Mutating a minibinder against a Lewinellaceae Mor domain protein

The target is a Mor transcription activator domain-containing protein from Lewinellaceae.

Target sequence: MSDYRKHLVDQFENFLAEEYQQYCSRHETPESLQGIITYIVDRNLIPEMNIKKYTILKEFGPVYEGNNHHKTSAVEVLADRYNLSKRTIWGIIKYYSAQADK

Starting binder: NEKEELMELIEEARDEIDEVEEEAGDDESVKEAREALDAAEAALEEIIEMDDDDDEELEEFLISILIIFLVLIKFLLRLIKRRAAA

This is the structural model for those sequences.
Amino acid sequence: MSDYRKHLVDQFENFLAEEYQQYCSRHETPESLQGIITYIVDRNLIPEMNIKKYTILKEFGPVYEGNNHHKTSAVEVLADRYNLSKRTIWGIIKYYSAQADK
Amino acid sequence: NEKEELMELIEEARDEIDEVEEEAGDDESVKEAREALDAAEAALEEIIEMDDDDDEELEEFLISILIIFLVLIKFLLRLIKRRAAA
């Protein structure tokens, strides 16, 4: 019953929460969900590309609709917005399209 | 296996959220925790529906998303418990 992922989640959260609490105390700011997410990002604890991938996947639908349902236009918008190549955006969307076709 | 371990992590988080909600009644942070759980469940559902083949990068991405949300849930529950104790 070894659960490496459970141990990882528990330890990571424990140390992160303690460090974040001290940071908030020093800066006299309340702890919050948005605050700890910003803290994680500022410390580079999550690869920036993963954040971009998640966000692009969530934004594709609305951007696609806002661009007359033209995938190429939506890809150009997202590539410019996140400073990524169109090829990279197409690669990300390709996975999302496969899942949406369920 | 790995999918079963991820399922157990999500069910444990769900139980913890339910327990904290009964004790603390903090709607704002509990709502945020349940939204994070919904996101983690969505990622797991996608992982389970994956067969094999060329989706290793997607699987790793989805697992990382799931883990991040689990961490955020545990953090939110920590905050709720701290407020309730104060």

However plausible they seem, all structures and binding effects described here are computed predictions, not measurements.

The first variant combines p.Glu8Arg, p.Asp55Pro and p.Leu62Phe, and it outperforms the starting binder in silico. In the binder's third helix, Phe62 reaches target Tyr96, whereas leucine had no stable partner. Pro55, in the preceding loop, rests against target Tyr95, which aspartate only grazed. Position 8, in the first helix, has no lasting contact before or after. Added packing against the tyrosines may explain the gain, though no mutation is tested alone. This variant becomes the running best.

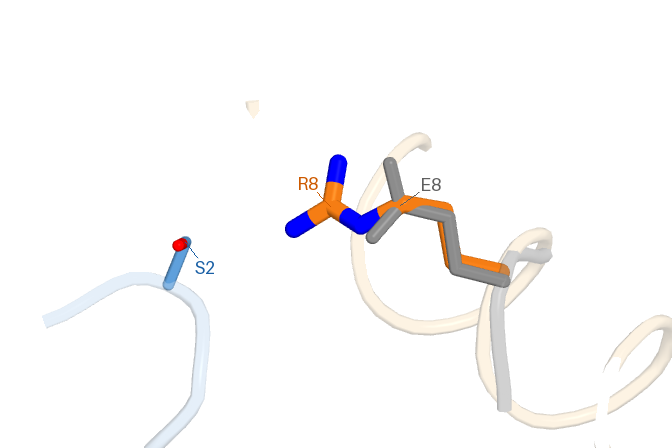
The p.Glu8Arg site near target Ser2, with the old side chain gray, the new one orange and the target's residues blue. Only one of the repeated predictions is pictured each time, with dashes for its possible hydrogen bonds; only those that persist from model to model count as bonds in the text.

With p.Glu32Tyr, p.Ile67Asn and p.Leu76Ile, the next variant is inferior by the score. Binder positions 32, in the second helix, and 76, in the third, still meet target Leu33. Ile67, however, lay against target Arg5 and Val9, and asparagine scarcely reaches either. A polar amide probably suits this nonpolar contact poorly. The mutations are dropped.

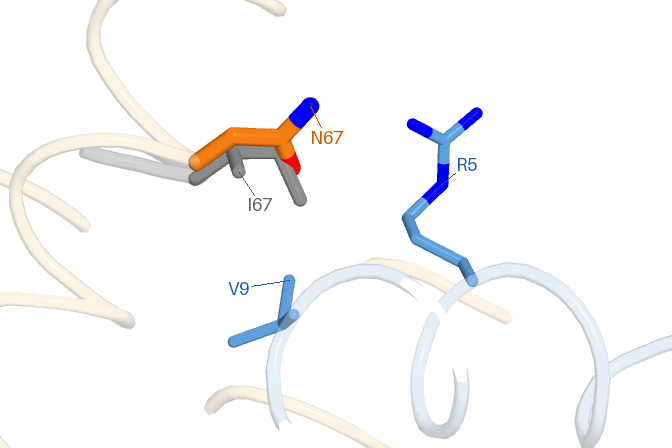
The p.Ile67Asn mutation beside target Arg5 and Val9.

Combining p.Ile67Leu, p.Ile68Met and p.Phe75Tyr in the third helix leaves predicted binding about the same. Leu67 keeps target Arg5 and Val9, and Met68 keeps target Ile46, as might be expected when one hydrophobic side chain replaces another. Tyr75 retains the ring's contacts with target Tyr20 and Ile36, adds Ala17 and hydrogen-bonds to Glu31. These additions bring no net gain, and the running best stands.

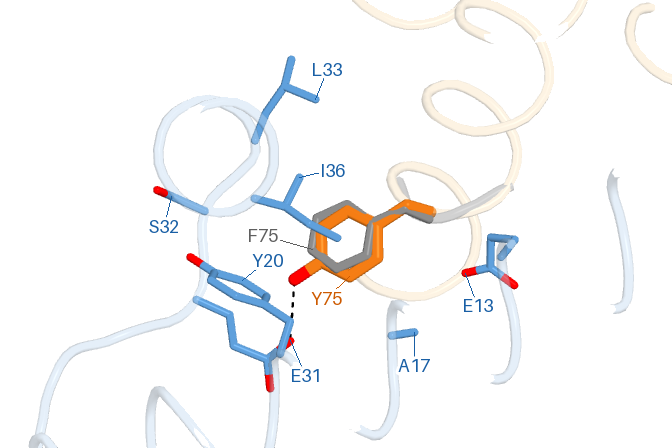
The p.Phe75Tyr mutation among target Ala17, Tyr20, Glu31 and Ile36.

A variant carrying p.Glu12Asp, p.Glu32Asp and p.Leu72Tyr underperforms by a wide margin in silico and is discarded. No reliable binding arrangement emerges, so only the old contacts offer clues. Binder Glu12 formed a salt bridge with target Lys6, Glu32 lay against target Leu33, and Leu72 sat on target Leu33 and Ile37. Tyrosine may be too bulky or polar for that hydrophobic patch, but the shortened acids could also contribute.

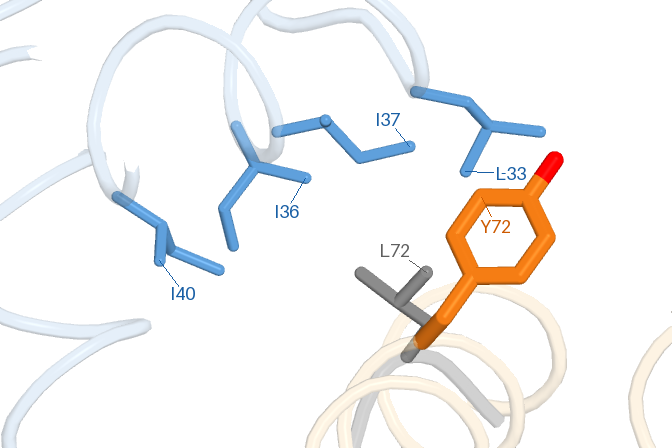
The p.Leu72Tyr mutation near target Leu33, Ile36, Ile37 and Ile40.

Together, p.Glu12Pro, p.Ile68Met and p.Arg78Phe are predicted to weaken binding greatly, and none is kept. The model cannot place this binder with confidence. Proline removes the charge that paired with target Lys6 and may distort the first helix. Phenylalanine cannot reproduce binder Arg78's salt bridge to target Glu13 or its hydrogen bond to Asn14. Met68, tolerated earlier, is the less likely cause.

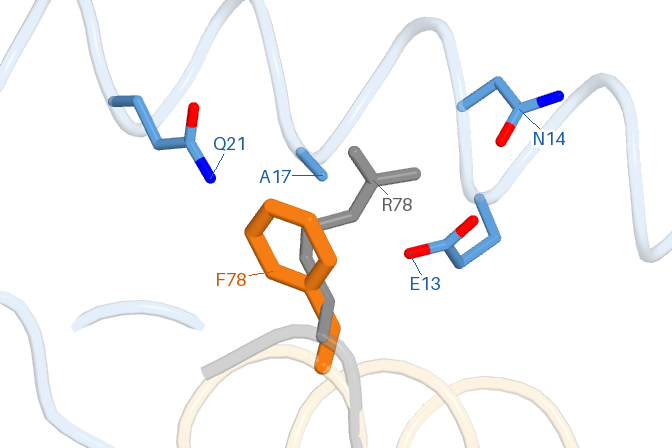
The p.Arg78Phe mutation near target Glu13, Asn14 and Ala17.

The pair p.Lys74Gln and p.Phe75Tyr is roughly level with the running best by the score. In the third helix, Gln74 gives up lysine's salt bridge to target Asp10 and its packing on Val9, keeping only Glu13. Tyr75 again hydrogen-bonds to target Glu31. The loss and gain may cancel, or both may be small. The pair is not adopted.

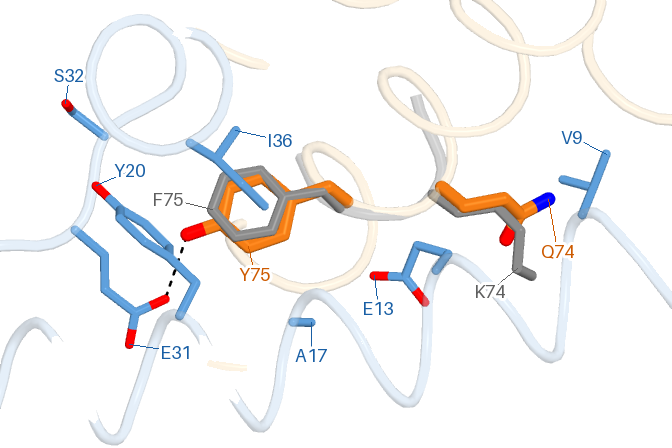
The p.Lys74Gln and p.Phe75Tyr mutations near target Val9, Glu13, Tyr20 and Glu31.

When p.Ile65Met accompanies p.Lys74Gln, the variant is far inferior by the score and is set aside. Its placement on the target is uncertain. Binder Ile65, in the third helix, had rested on target Tyr54, and glutamine lacks the charge to pair with target Asp10. Since Gln74 was just tolerated in other company, that missing bridge alone does not explain so large a drop.

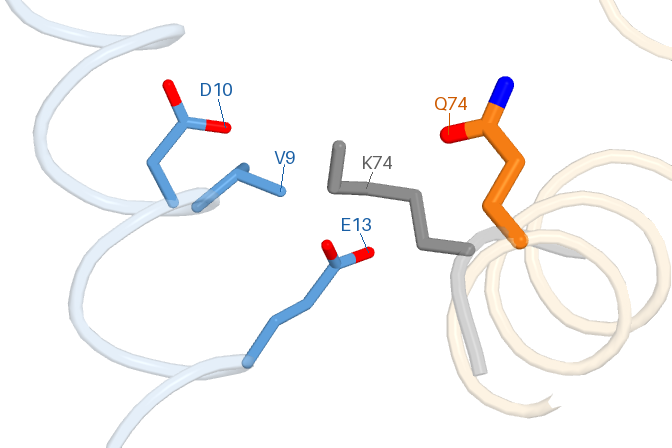
The p.Lys74Gln mutation near target Val9, Asp10 and Glu13.

Little changes in silico with p.Glu46Ser and p.Ile67Val. In the second helix, Ser46 hydrogen-bonds to target Gln99, which glutamate merely brushed. The smaller Val67 loses target Arg5 but holds Val9, suggesting that a modest hydrophobic side chain is enough here. The running best is unchanged.

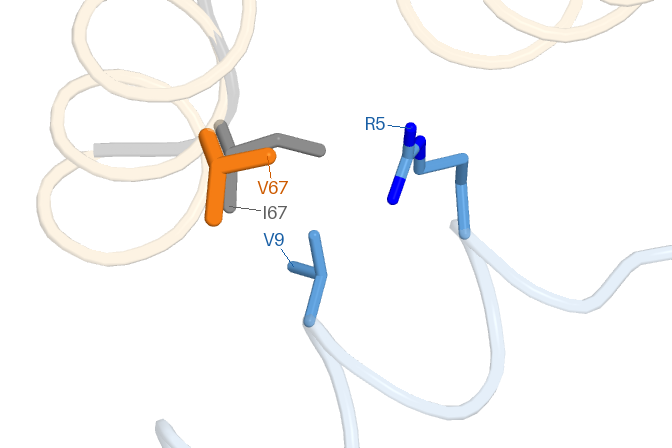
The p.Ile67Val mutation beside target Arg5 and Val9.

Introducing p.Glu49Asp and p.Phe69Val is predicted to weaken binding sharply. Binder position 49, in the second helix, goes from no stable contact to skimming target Gln99 and Lys102. In the third helix, Phe69 lay against target Tyr54, and valine has no lasting partner. Losing this packing between aromatic rings is the likelier cause, and both mutations are left behind.

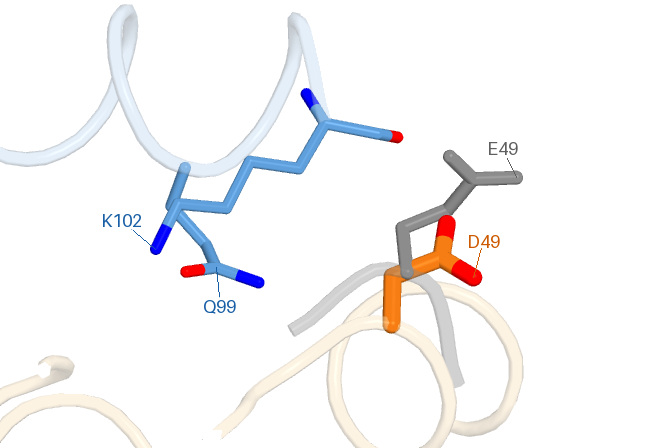
The p.Glu49Asp mutation near target Gln99 and Lys102.

The variant with p.Ile68Trp and p.Phe75Ile falls far below the running best by the score and is dropped. Trp68 extends beyond target Ile46 to Phe12, Ile40 and Leu45. Ile75 loses target Tyr20, keeps Ile36 and picks up Glu13, Leu16 and Ala17. The binder shifts, and its first helix loses contacts with target Arg5 and Lys6. Either mutation could be responsible: touching more residues need not mean a better fit.

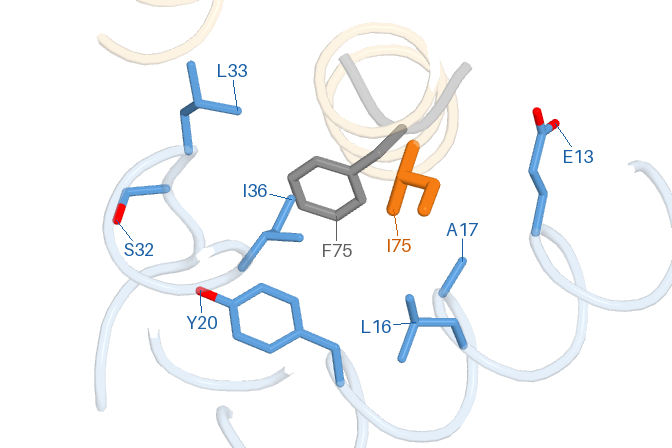
The p.Phe75Ile mutation among target Glu13, Leu16, Ala17, Tyr20 and Ile36.

A large loss of binding is predicted for p.Glu5Gly, p.Glu57Met and p.Leu70Ala, so none is retained. Gly5 erases a salt bridge to target Arg5, and its flexibility may loosen the first helix. In the third helix, Ala70 still meets target Val9 but offers less nonpolar surface than leucine. Met57 trades a glancing contact with target Tyr96 for packing on Tyr95, apparently too little to compensate.

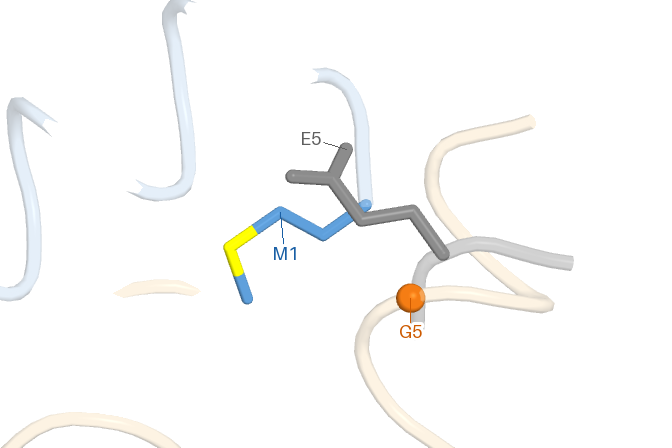
The p.Glu5Gly site near target Met1, with the old binder laid onto the new pose.

Next come p.Glu46His, p.Phe75Ile and p.Arg78Tyr, which underperform heavily in silico and are discarded. His46 swaps a faint contact with target Gln99 for one with Lys58. Tyr78 keeps target Ala17 but loses arginine's polar links to Glu13 and Asn14. Ile75 again leaves target Tyr20, and the binder again shifts, losing contacts with target Arg5 and Lys6. The repeated pattern points toward the missing ring at position 75, without isolating it.

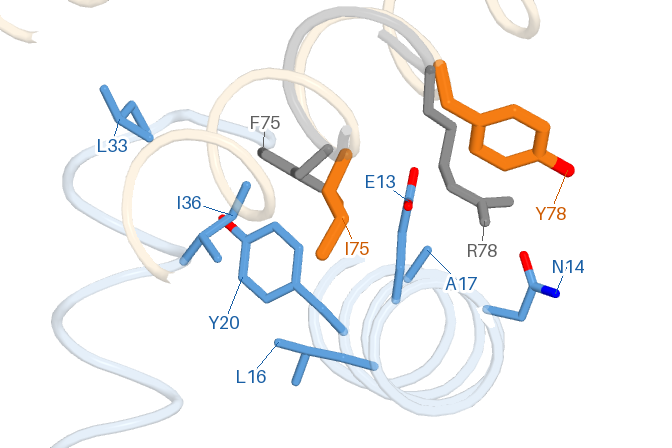
The p.Phe75Ile and p.Arg78Tyr mutations near target Glu13, Asn14, Ala17 and Tyr20.

Pairing p.Phe61Ile with p.Phe75Lys gives a variant that is greatly inferior by the score. No dependable complex is modelled. Binder Phe61, early in the third helix, had spanned target Asn50, Lys53, Tyr54, Leu57 and Tyr96, a surface that isoleucine probably cannot cover. Lysine would put a charge where a ring met target Tyr20 and Ile36. The running best keeps both phenylalanines.

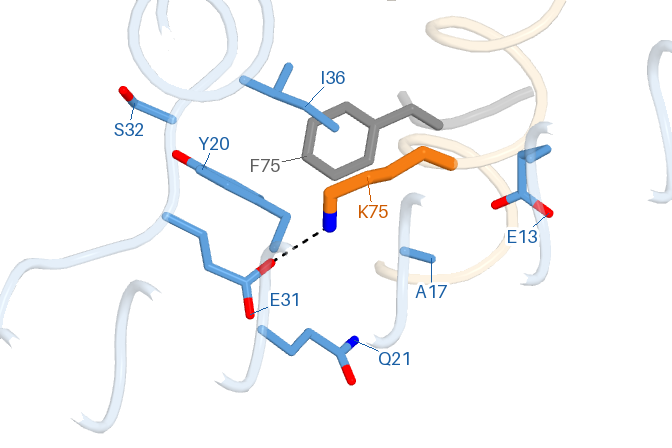
The p.Phe75Lys mutation near target Tyr20, Glu31 and Ile36.

The combination of p.Leu58Met and p.Phe75Tyr is predicted to strengthen binding. Near the start of the third helix, flexible Met58 keeps target Tyr95 and exchanges Tyr96 for Lys53. Tyr75 adds target Ala17 and the Glu31 hydrogen bond. The binder's loop contacts also change: Pro55 leaves target Tyr95, Met50 settles against it, and Asp54 hydrogen-bonds to it while forming a salt bridge with target Lys94. Earlier Tyr75 variants brought no gain, so Met58 or the combination may matter. This is the new running best.

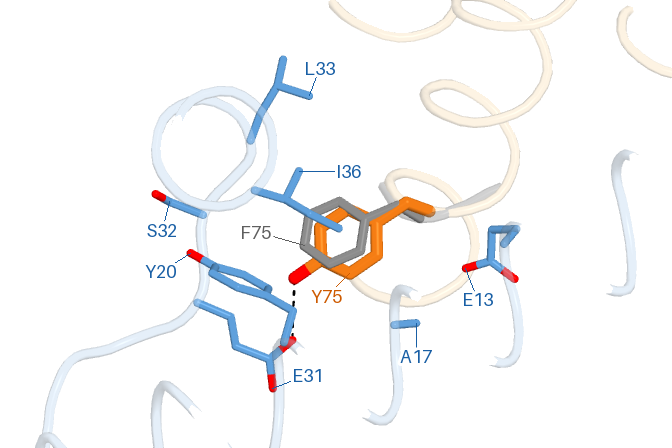
The p.Phe75Tyr mutation with target Ala17, Tyr20, Glu31 and Ile36.

Adding p.Leu9Met, p.Asp15Arg and p.Ala42Glu produces a variant that underperforms in silico. In the first helix, Met9 adds target Val9 to leucine's contacts with Arg5 and Lys6, while position 15 remains without a partner. Glu42, in the second helix, gains a salt bridge to target Lys58. Yet binder Asp54 loses its polar links to target Lys94 and Tyr95, and Met58 leaves target Lys53. These distant losses may outweigh the gains, and the mutations are dropped.

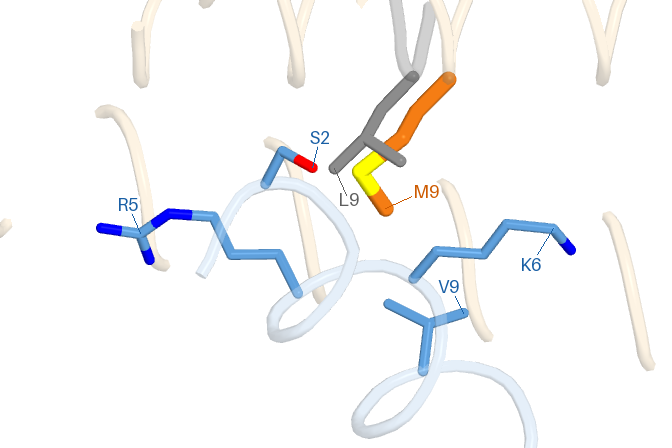
The p.Leu9Met mutation beside target Arg5, Lys6 and Val9.

Weaker binding is predicted for p.Ile48Ala with p.Lys74Gln, and neither is carried forward. Gln74 touches target Val9 and Glu13 but forfeits the Asp10 salt bridge. Binder position 48, in the second helix, has no stable target contact either way, though shrinking it could disturb the binder's own packing. Binder Asp54 also loses its bridge to target Lys94, so the cause may be spread over several sites.

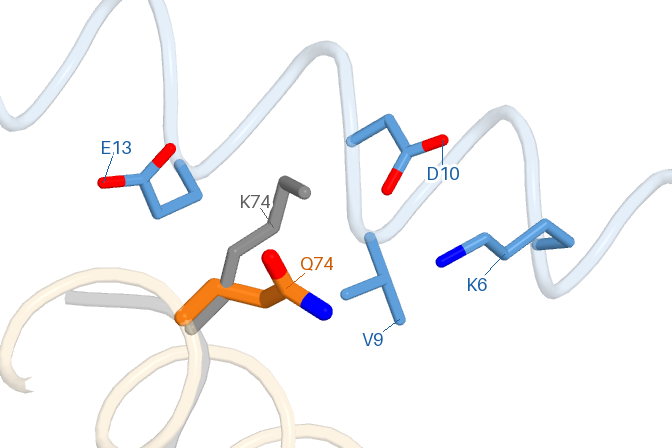
The p.Lys74Gln mutation beside target Val9, Asp10 and Glu13.

With p.Ala39Gln and p.Ile65Met, the variant about matches the running best in silico and does not replace it. Gln39 reaches from the second helix to hydrogen-bond with target Tyr54 and Lys58, where alanine had no steady partner. Met65 preserves the packing on target Tyr54. Methionine can therefore fit here, and the contacts leave its earlier poor result with Gln74 unexplained.

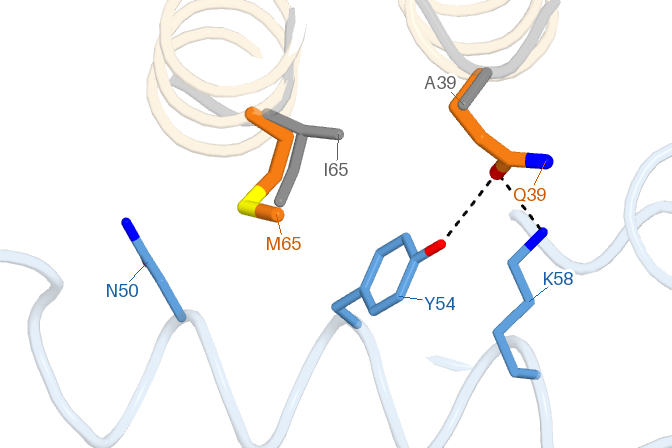
The p.Ala39Gln and p.Ile65Met mutations near target Asn50, Tyr54 and Lys58.

No clear change in binding is predicted for p.Gly25Pro, p.Glu46Asp and p.Tyr75Phe. Binder loop position 25 stays clear of the target, and Asp46, like glutamate, only grazes target Tyr95. Phe75 gives up target Ala17 and the Glu31 hydrogen bond but keeps Tyr20 and Ile36 and adds Ser32. The ring thus seems to matter more than the hydroxyl. The running best remains in place.

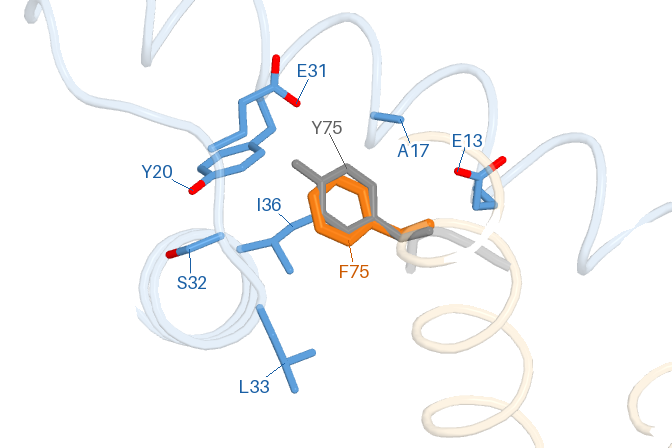
The p.Tyr75Phe mutation among target Tyr20, Glu31, Ser32 and Ile36.

A variant bearing p.Glu5Leu, p.Lys74Tyr and p.Arg78Tyr is far inferior by the score and is not kept. The model finds no convincing way to seat it. Binder Glu5, Lys74 and Arg78 had formed salt bridges with target Arg5, Asp10 and Glu13, respectively. Uncharged replacements probably suit this charged stretch poorly, although their separate costs are unknown.

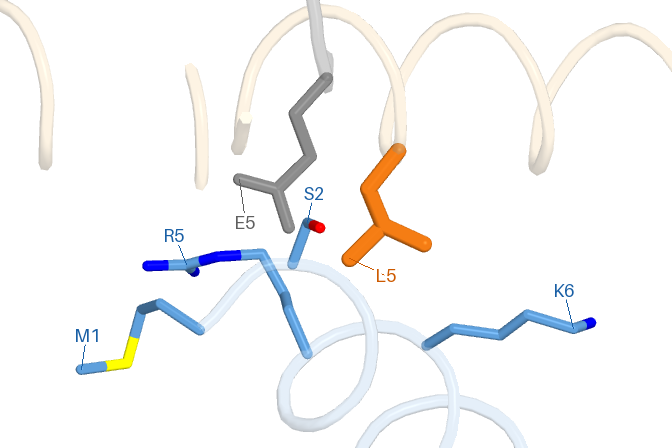
The p.Glu5Leu mutation near target Met1, Ser2, Arg5 and Lys6.

The best design overall carries p.Glu8Arg, p.Asp55Pro, p.Leu58Met, p.Leu62Phe and p.Phe75Tyr. It far outperforms the starting binder in silico, and its interface is modelled with confidence. In this complex, binder Arg8 hydrogen-bonds to target Ser2, and binder Phe62 lies against target Leu57 and Tyr95.

Final binder: NEKEELMRLIEEARDEIDEVEEEAGDDESVKEAREALDAAEAALEEIIEMDDDDPEEMEEFFISILIIFLVLIKYLLRLIKRRAAA

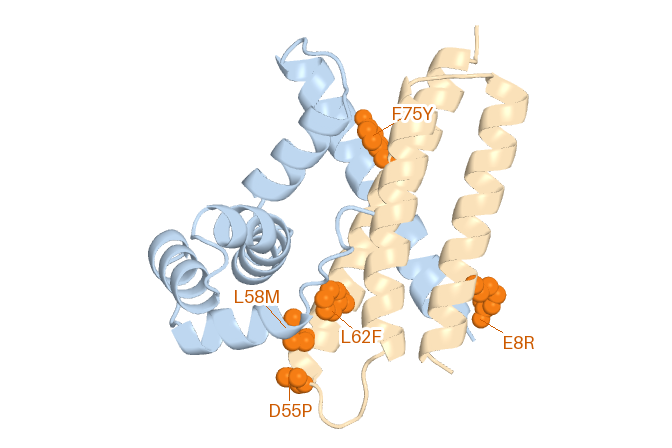
The whole final complex, with the target pale blue, the binder pale orange and the side chains that differ from the start as orange spheres.

For this target, the predictions favor a binder whose third helix presents a long hydrophobic face. Aromatic rings are preferred at binder positions 61 and 69, against target Tyr54, and at 75, against target Tyr20 and Ile36, where phenylalanine and tyrosine both serve. Aliphatic side chains suit binder positions 67, 70 and 71 on target Val9, position 68 on Ile46, and position 72 on Leu33 and Ile37. Both improvements add contacts around target Tyr95, where the final binder places Met50, Asp54, Met58 and Phe62.

The predictions also favor complementary charges along this face: binder Glu5 opposite target Arg5, Arg78 opposite Glu13 and, less decisively, Lys74 opposite Asp10. They disfavor variants that remove the rings at 61, 69 or 75, put larger aromatics at 68 or 72, make 67 polar, or put glycine or proline in the first helix. Because the mutations came in groups, these preferences are inferences, and an extra hydrogen bond or salt bridge does not by itself promise stronger predicted binding.